# Mutations in a nanobody designed against a TubC docking domain protein

## The starting design

The starting design was a 114-residue nanobody that lay across a mostly helical surface of a TubC N-terminal docking domain-containing protein from Pseudorhodoferax. All structures and binding changes were computed, and none was measured experimentally.

Target sequence: MTADRVCKLVFDAGMTMHADGAELVLKPAAKLTAELRALLVKHKADLLDFIRQADMLTAETLARAMAVCDRHDDSDQAREDMRREVIETPAHLKADLLEHFRQAYPGPGA

Starting nanobody: QVQLVESGGGLVQAGGSLRLSCAASGSISNIFAMGWYRQAPGKQRELVAAIFLDTSTYYADSVKGRFTLSRDNAKNTVYLQMNSLKPEDTAVYYCNVLQRRRYWGQGTQVTVSS

Backbone model:
Amino acid sequence: MTADRVCKLVFDAGMTMHADGAELVLKPAAKLTAELRALLVKHKADLLDFIRQADMLTAETLARAMAVCDRHDDSDQAREDMRREVIETPAHLKADLLEHFRQAYPGPGA
Amino acid sequence: QVQLVESGGGLVQAGGSLRLSCAASGSISNIFAMGWYRQAPGKQRELVAAIFLDTSTYYADSVKGRFTLSRDNAKNTVYLQMNSLKPEDTAVYYCNVLQRRRYWGQGTQVTVSS
Repeated sequence: MTADRVCKLVFDAGMTMHADGAELVLKPAAKLTAELRALLVKHKADLLDFIRQADMLTAETLARAMAVCDRHDDSDQAREDMRREVIETPAHLKADLLEHFRQAYPGPGA
Repeated sequence: QVQLVESGGGLVQAGGSLRLSCAASGSISNIFAMGWYRQAPGKQRELVAAIFLDTSTYYADSVKGRFTLSRDNAKNTVYLQMNSLKPEDTAVYYCNVLQRRRYWGQGTQVTVSS
């Protein structure tokens, strides 16, 4: 099972997951089943690498999202909404979101 | 261009239910997410629920377990089923779509009386 699919399973179970150093942090931990815990233990190193790489996409994704807001002269509230949504996009979708903005306004080296 | 048509708002007593709907039309290819924001008087607008292209669904903590977002792909329509409504749910609810840019509906008032 791939790291992105495990991230989706965690999200669909109603939890958030992030990397804190060498640790996976899940909230709320009460929703963590024995089956899901076993997957997290089995895939821990791959999950940490995946989440870190997904988080590294955030700077470019934010820049592109803010450029979209600039292009349409969006309000300060709309920019804040967009910024929050980019940051809070679950890890398994962060690459898809970046690609979405790249396709919306393609450009060299965006 | 994307057009959003909202319906289903109104006045309801605490503990009651409402179902909001939002139909998207126009240039509706490549939608990344659809969902609902709300804004109460004097407060900042907050994201209530969103459904993503892979069917993952986000809910604000204040509405988890009470609100359910669903999508009818054939109609490009999202529904927000709001159960166990509380006075603090009173707000204008805005449908929202992220396509090439973010599009907003006109808003529908939801008022929950004690």

Numbering is sequential along each chain and follows no antibody scheme. In CDR1, Phe32 rested against target Asp96, Leu97 and His100. In CDR2, Phe52 lay on target Leu93, while Asp54 and Ser56 hydrogen-bonded to target Lys8 and His92. In CDR3, Leu98 met target Phe101, Arg100 met target Ala104, and Arg101 and Arg102 paired with target Asp74 and Glu85, respectively. Framework residues Tyr37 and Arg45 both reached target Asp81.

Each trial mutated the best nanobody so far, called the reference, and was compared with it.

## Trial 1: glutamine in place of Arg101

With glutamine in place of Arg101, predicted affinity was far lower. The arginine had lain against target His72, hydrogen-bonded to it and formed a salt bridge with target Asp74. Shorter and neutral, glutamine probably could not replace this combination, and the variant had no reliable binding pose.

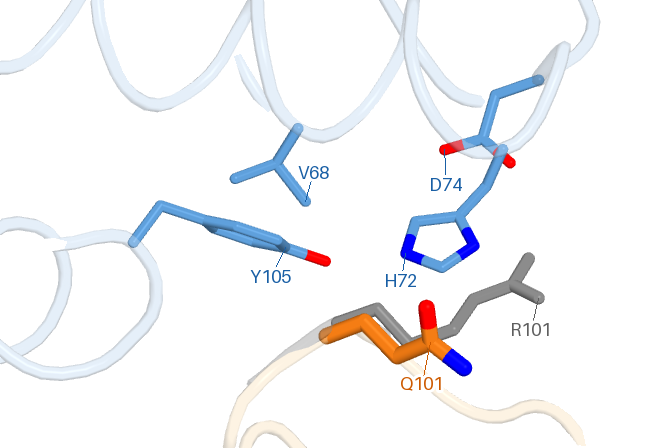
Glutamine (orange) in place of Arg101 (gray), overlaid on the reference pose, with target His72 and Asp74 (blue). Each close-up shows one of several predicted models, with close polar atoms joined by dashes; the description keeps to bonds found in a majority of the models.

## Trial 2: glutamine in place of Asn30, lysine in place of Tyr58

Glutamine in place of Asn30 and lysine in place of Tyr58 were together computed to be favorable. The old residues had only grazed target His100 and Phe11, respectively. Gln30, one methylene longer, now hydrogen-bonded to target His100, and Lys58 formed a salt bridge with target Glu88. Either contact could have helped, and both mutations entered the reference.

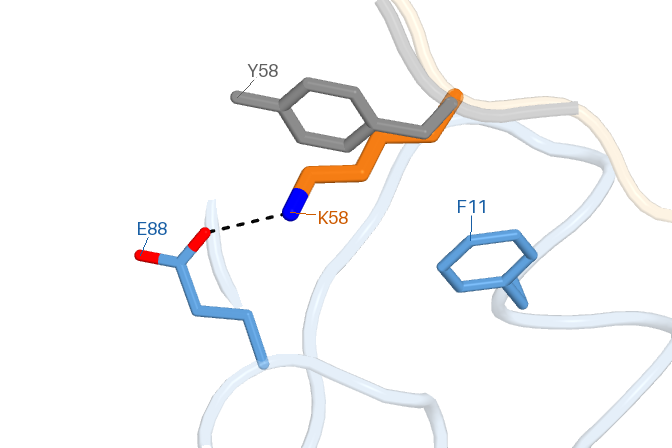
Lysine in place of Tyr58, with target Phe11 and Glu88.

## Trial 3: glutamate in place of Asp54, leucine in place of Thr57

Predicted affinity decreased sharply with glutamate in place of Asp54 and leucine in place of Thr57. Asp54 had engaged target Lys8, His92 and Leu93, whereas Glu54 held no stable contact, and position 57 stayed peripheral. Despite new contacts elsewhere, nanobody Gln30, Tyr37 and Ser56 lost hydrogen bonds. The longer acid may have fitted poorly, although it was not tested alone.

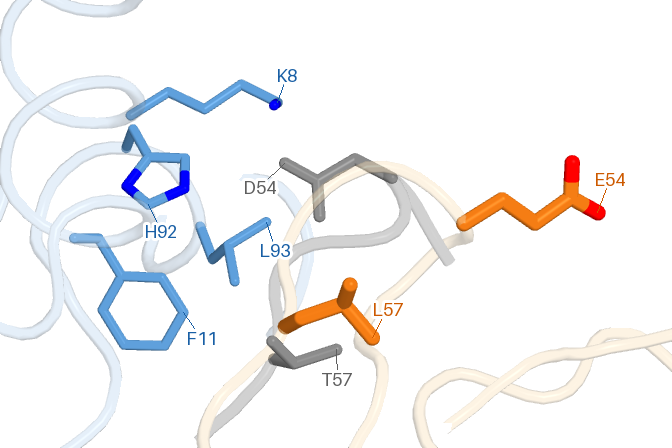
Glutamate in place of Asp54 and leucine in place of Thr57, with target Lys8, Phe11, His92 and Leu93.

## Trial 4: phenylalanine in place of Ser29, glutamine in place of Lys58

Phenylalanine in place of Ser29, with glutamine in place of Lys58, was expected to reduce affinity greatly. The variant could not be placed confidently. Ser29 had made no lasting contact, but Lys58 had paired with target Glu88, so the lost charge was a plausible cause, as was the added bulk in CDR1.

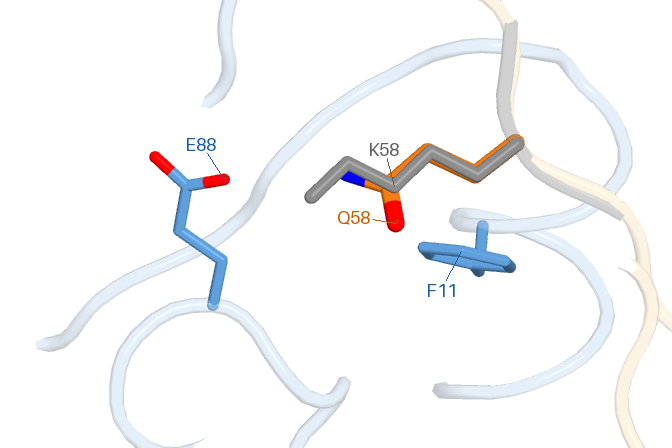
Glutamine in place of Lys58, overlaid on the reference pose, with target Phe11 and Glu88.

## Trial 5: glycine in place of Arg101

Glycine in place of Arg101 was computed to be strongly unfavorable. No side chain remained to reach target His72 and Asp74, and no dependable pose emerged. As with glutamine, the result suggested that the arginine anchored CDR3.

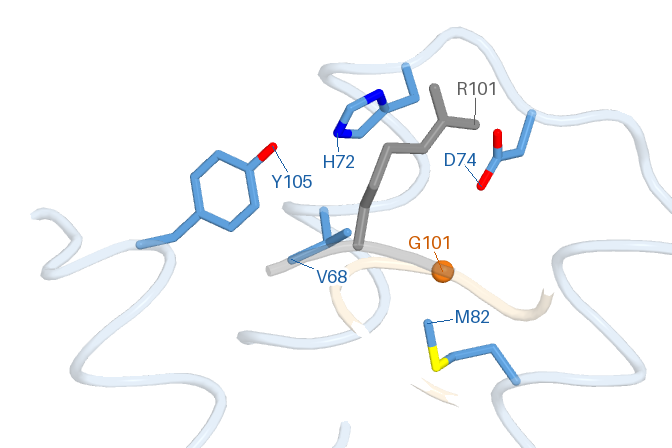
Glycine in place of Arg101, with target His72 and Asp74.

## Trial 6: threonine in place of Arg100, asparagine in place of Arg101

With threonine in place of Arg100 and asparagine in place of Arg101, predicted affinity was much lower. Arg100 had rested on target Ala104 and hydrogen-bonded to its backbone, while the variant's contacts were uncertain. Losing the hold of Arg101 on target His72 and Asp74 could alone have explained the result.

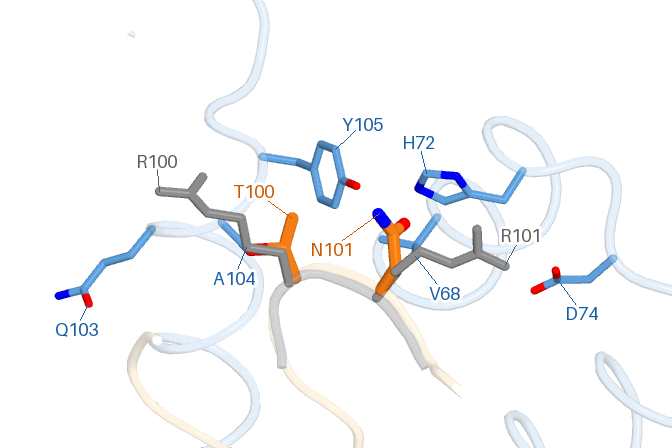
Threonine in place of Arg100 and asparagine in place of Arg101, overlaid on the reference pose, with target His72, Asp74 and Ala104.

## Trial 7: methionine in place of Gln30, tyrosine in place of Asp54

Methionine in place of Gln30 and tyrosine in place of Asp54 greatly decreased predicted affinity. The pose was unresolved. Methionine lacked the amide suited to bonding with target His100, and tyrosine may have been too large for the aspartate's site beside target Lys8, His92 and Leu93.

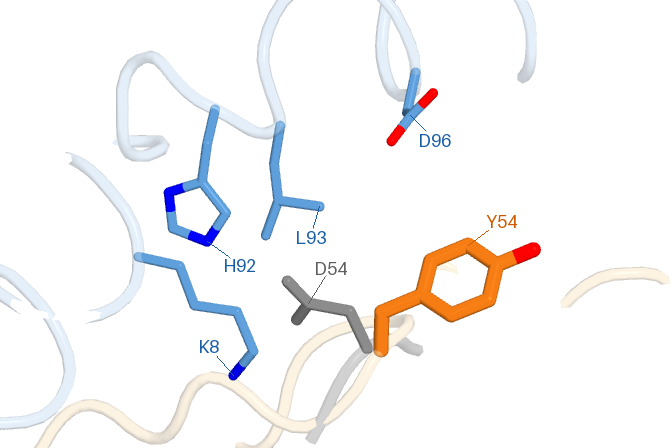
Tyrosine in place of Asp54, overlaid on the reference pose, with target Lys8, His92 and Leu93.

## Trial 8: serine in place of Gln30, tryptophan in place of Arg100

Predicted affinity was essentially unchanged with serine in place of Gln30 and tryptophan in place of Arg100. Position 30 switched its hydrogen bond from target His100 to target Gln103. Trp100 exchanged target Ala104 for a broad, largely nonpolar target patch including Val68, Phe101, Tyr105 and Pro106. Losses elsewhere, including the salt bridge to target Glu88, may have offset the gains. The reference was retained.

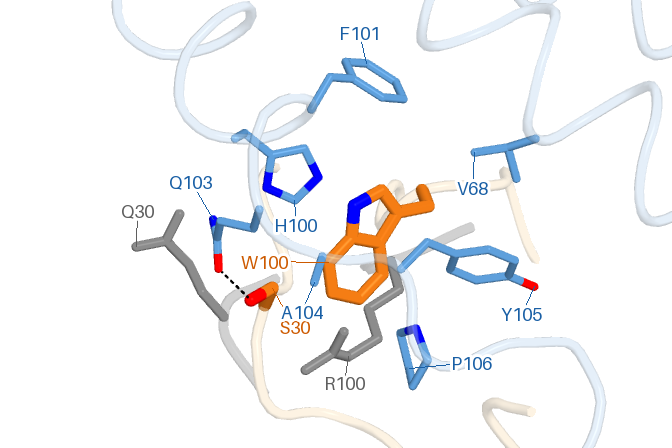
Tryptophan in place of Arg100 and serine in place of Gln30, with target His100, Phe101, Gln103 and Tyr105.

## Trial 9: alanine in place of Ser56, threonine in place of Arg100

Alanine in place of Ser56, combined with threonine in place of Arg100, was computed to be highly unfavorable. No reliable complex was obtained. Alanine lacked the hydroxyl for bonding to target Lys8 and His92, and threonine was probably too short to reach target Ala104. The two effects could not be separated.

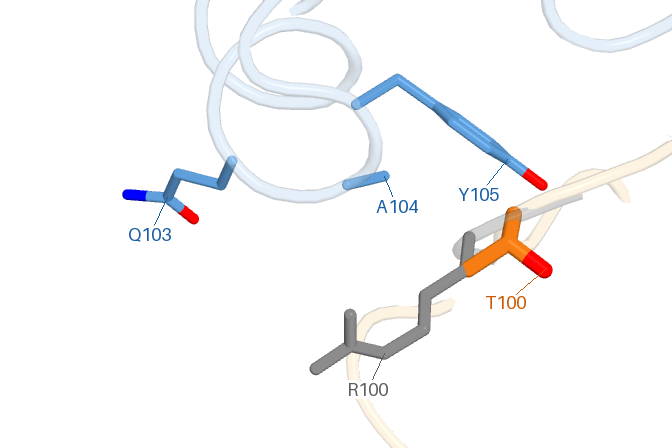
Threonine in place of Arg100, with target Gln103, Ala104 and Tyr105.

## Trial 10: aspartate in place of Phe52, tyrosine in place of Arg101

A large decrease in predicted affinity came with aspartate in place of Phe52 and tyrosine in place of Arg101. Phe52 had covered target Phe11, Pro90 and Leu93, a nonpolar surface unlikely to suit a carboxylate, and tyrosine offered no charge to target Asp74. The variant's placement was uncertain.

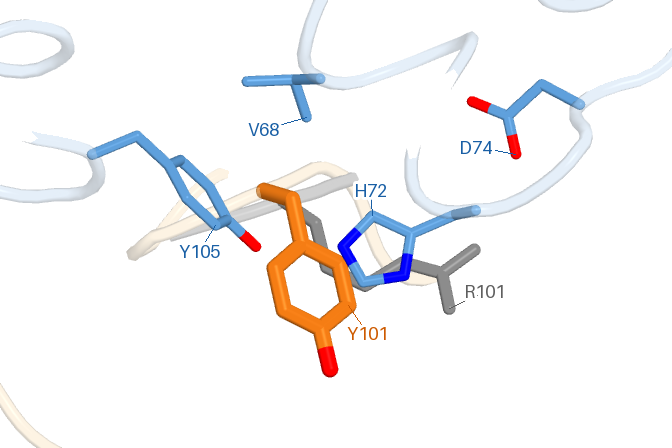
Tyrosine in place of Arg101, overlaid on the reference pose, with target His72 and Asp74.

## Trial 11: glutamine in place of Ser56, serine in place of Leu98

Glutamine in place of Ser56 and serine in place of Leu98 were expected to reduce affinity severely. No convincing pose was found. Glutamine may have crowded the serine's site among target Lys8, Phe11 and His92, while the small, polar Ser98 probably forfeited hydrophobic contact with target Phe101.

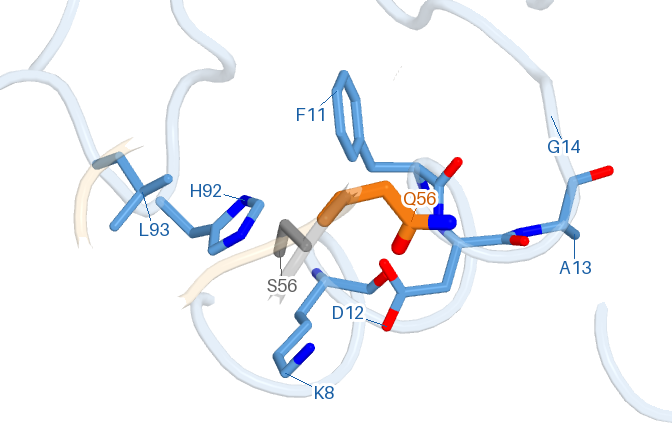
Glutamine in place of Ser56, overlaid on the reference pose, with target Lys8, Phe11 and His92.

## Trial 12: asparagine in place of Gln30, tyrosine in place of Arg100

Predicted affinity was lower with asparagine in place of Gln30 and tyrosine in place of Arg100. The shorter amide merely brushed target His100. Tyr100 lay against target His100 and Ala104 without the arginine's bond to the backbone, and nanobody Leu98 parted from target Phe101. The ring apparently did not compensate for these losses.

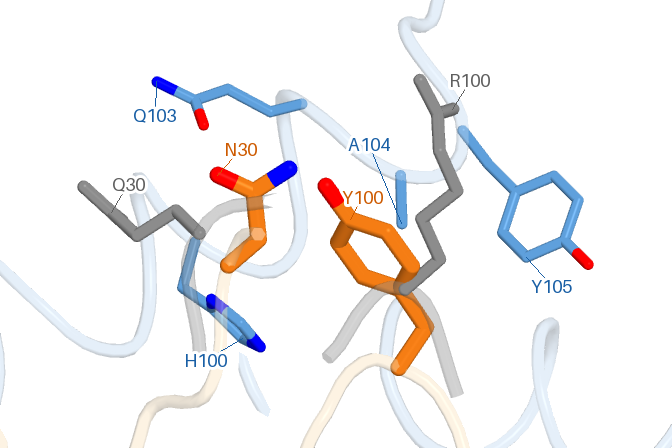
Tyrosine in place of Arg100 and asparagine in place of Gln30, with target His100 and Ala104.

## Trial 13: isoleucine in place of Thr57

Isoleucine in place of Thr57 was expected to enhance affinity and was carried forward. Both side chains only skimmed target Phe11, so direct contact did not explain the gain. Nanobody Lys58 acquired a hydrogen bond to the backbone of target Glu88, perhaps through a shift in CDR2, while nanobody Gln30 lost its bond to target His100.

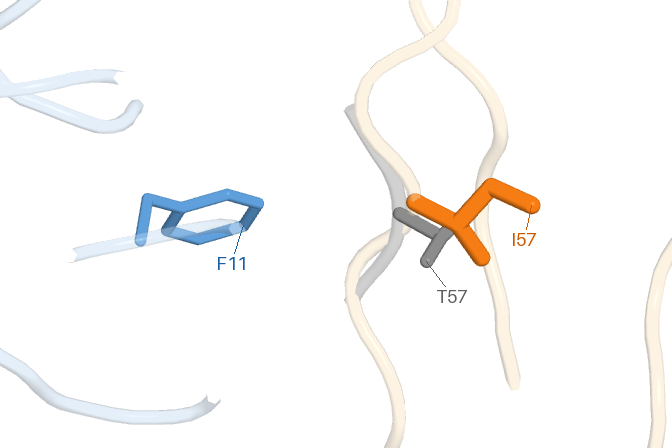
Isoleucine in place of Thr57, with target Phe11.

## Trial 14: tryptophan in place of Phe32, tyrosine in place of Lys58

With tryptophan in place of Phe32 and tyrosine in place of Lys58, predicted affinity decreased steeply. Trp32 kept the old contacts and added target Leu93, while Tyr58 retained target Phe11 but lost both bonds to target Glu88. Packing on target Pro90 and Phe101 also disappeared. The missing charge, displacement by the larger indole, or both may have been responsible.

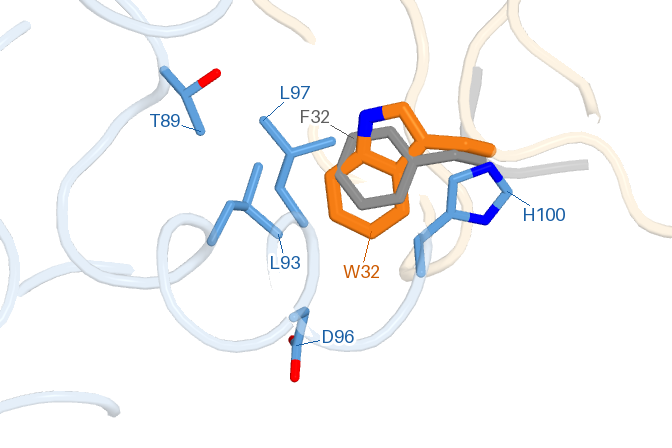
Tryptophan in place of Phe32, with target Leu93, Asp96, Leu97 and His100.

## Trial 15: leucine in place of Ala33, aspartate in place of Thr55

Predicted affinity was higher with leucine in place of Ala33 and aspartate in place of Thr55, and this variant became the reference. Ala33 had held no stable contact, whereas the longer leucine reached target Glu85. Position 55 lost its faint contact with target Lys8. Added packing was a plausible explanation, but neither mutation was tested alone.

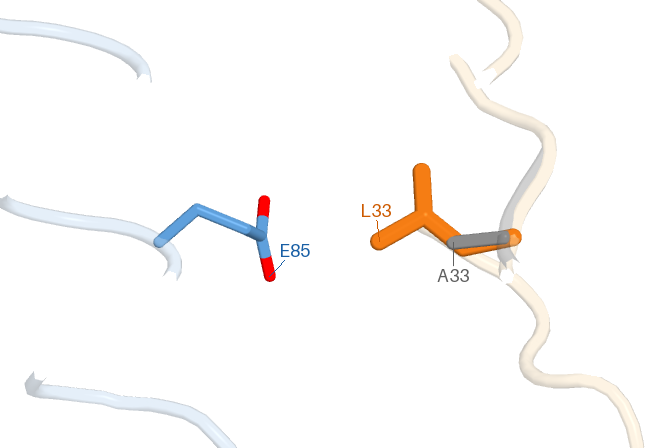
Leucine in place of Ala33, with target Glu85.

## Trial 16: valine in place of Phe32, tyrosine in place of Asp54

Valine in place of Phe32, with tyrosine in place of Asp54, was computed to be very unfavorable. The pose was poorly defined. Valine probably could not span target Asp96, Leu97 and His100, and tyrosine may again have disrupted the aspartate's site beside target Lys8 and His92.

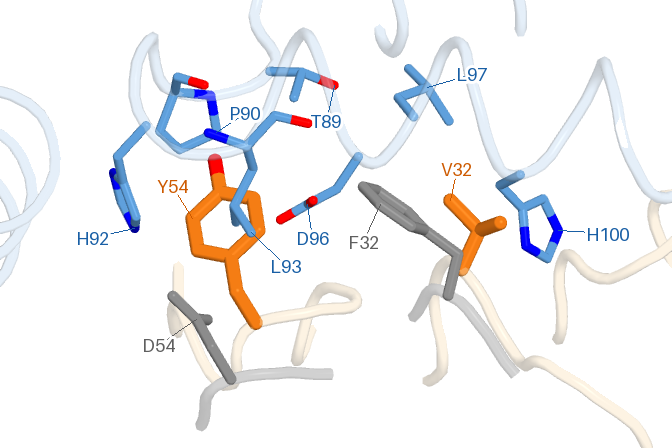
Tyrosine in place of Asp54 and valine in place of Phe32, overlaid on the reference pose, with target His92, Leu93, Leu97 and His100.

## The resulting design

The best design came from trial 15, with a confidently modelled interface and far higher predicted affinity than the start. Its new residues were Gln30, Leu33, Asp55, Ile57 and Lys58.

Final nanobody: QVQLVESGGGLVQAGGSLRLSCAASGSISQIFLMGWYRQAPGKQRELVAAIFLDDSIKYADSVKGRFTLSRDNAKNTVYLQMNSLKPEDTAVYYCNVLQRRRYWGQGTQVTVSS

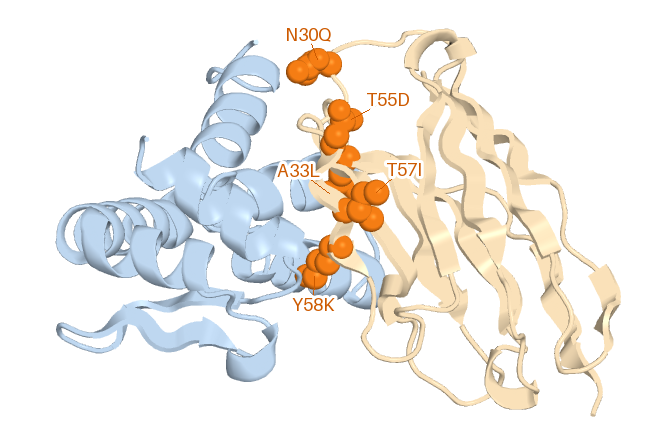
The final complex, with the target pale blue, the nanobody pale orange and mutated side chains as orange spheres.

## What the predictions favored

The predictions favored positive side chains facing the target's acids. The evidence was clearest for Arg101, opposite target His72 and Asp74, since every variant lacking it fared far worse. Nanobody Lys58, Arg45 and Arg102 paired with target Glu88, Asp81 and Glu85, respectively, although those two arginines were never varied.

Nanobody Phe32, Phe52 and Leu98 supplied hydrophobic packing around target Leu93, Leu97 and Phe101, while the short, polar Asp54 and Ser56 fitted beside target Lys8 and His92. These preferences, like that for leucine at nanobody position 33, rested on paired mutations. Isoleucine at position 57 was favorable alone. Position 100 tolerated tryptophan alongside Ser30, without net gain.

The changes to avoid in the nanobody appeared to be removing positive charge at 101 or 58, enlarging 54, resizing 32 or 56, shortening 100 to threonine, and making 52 or 98 polar.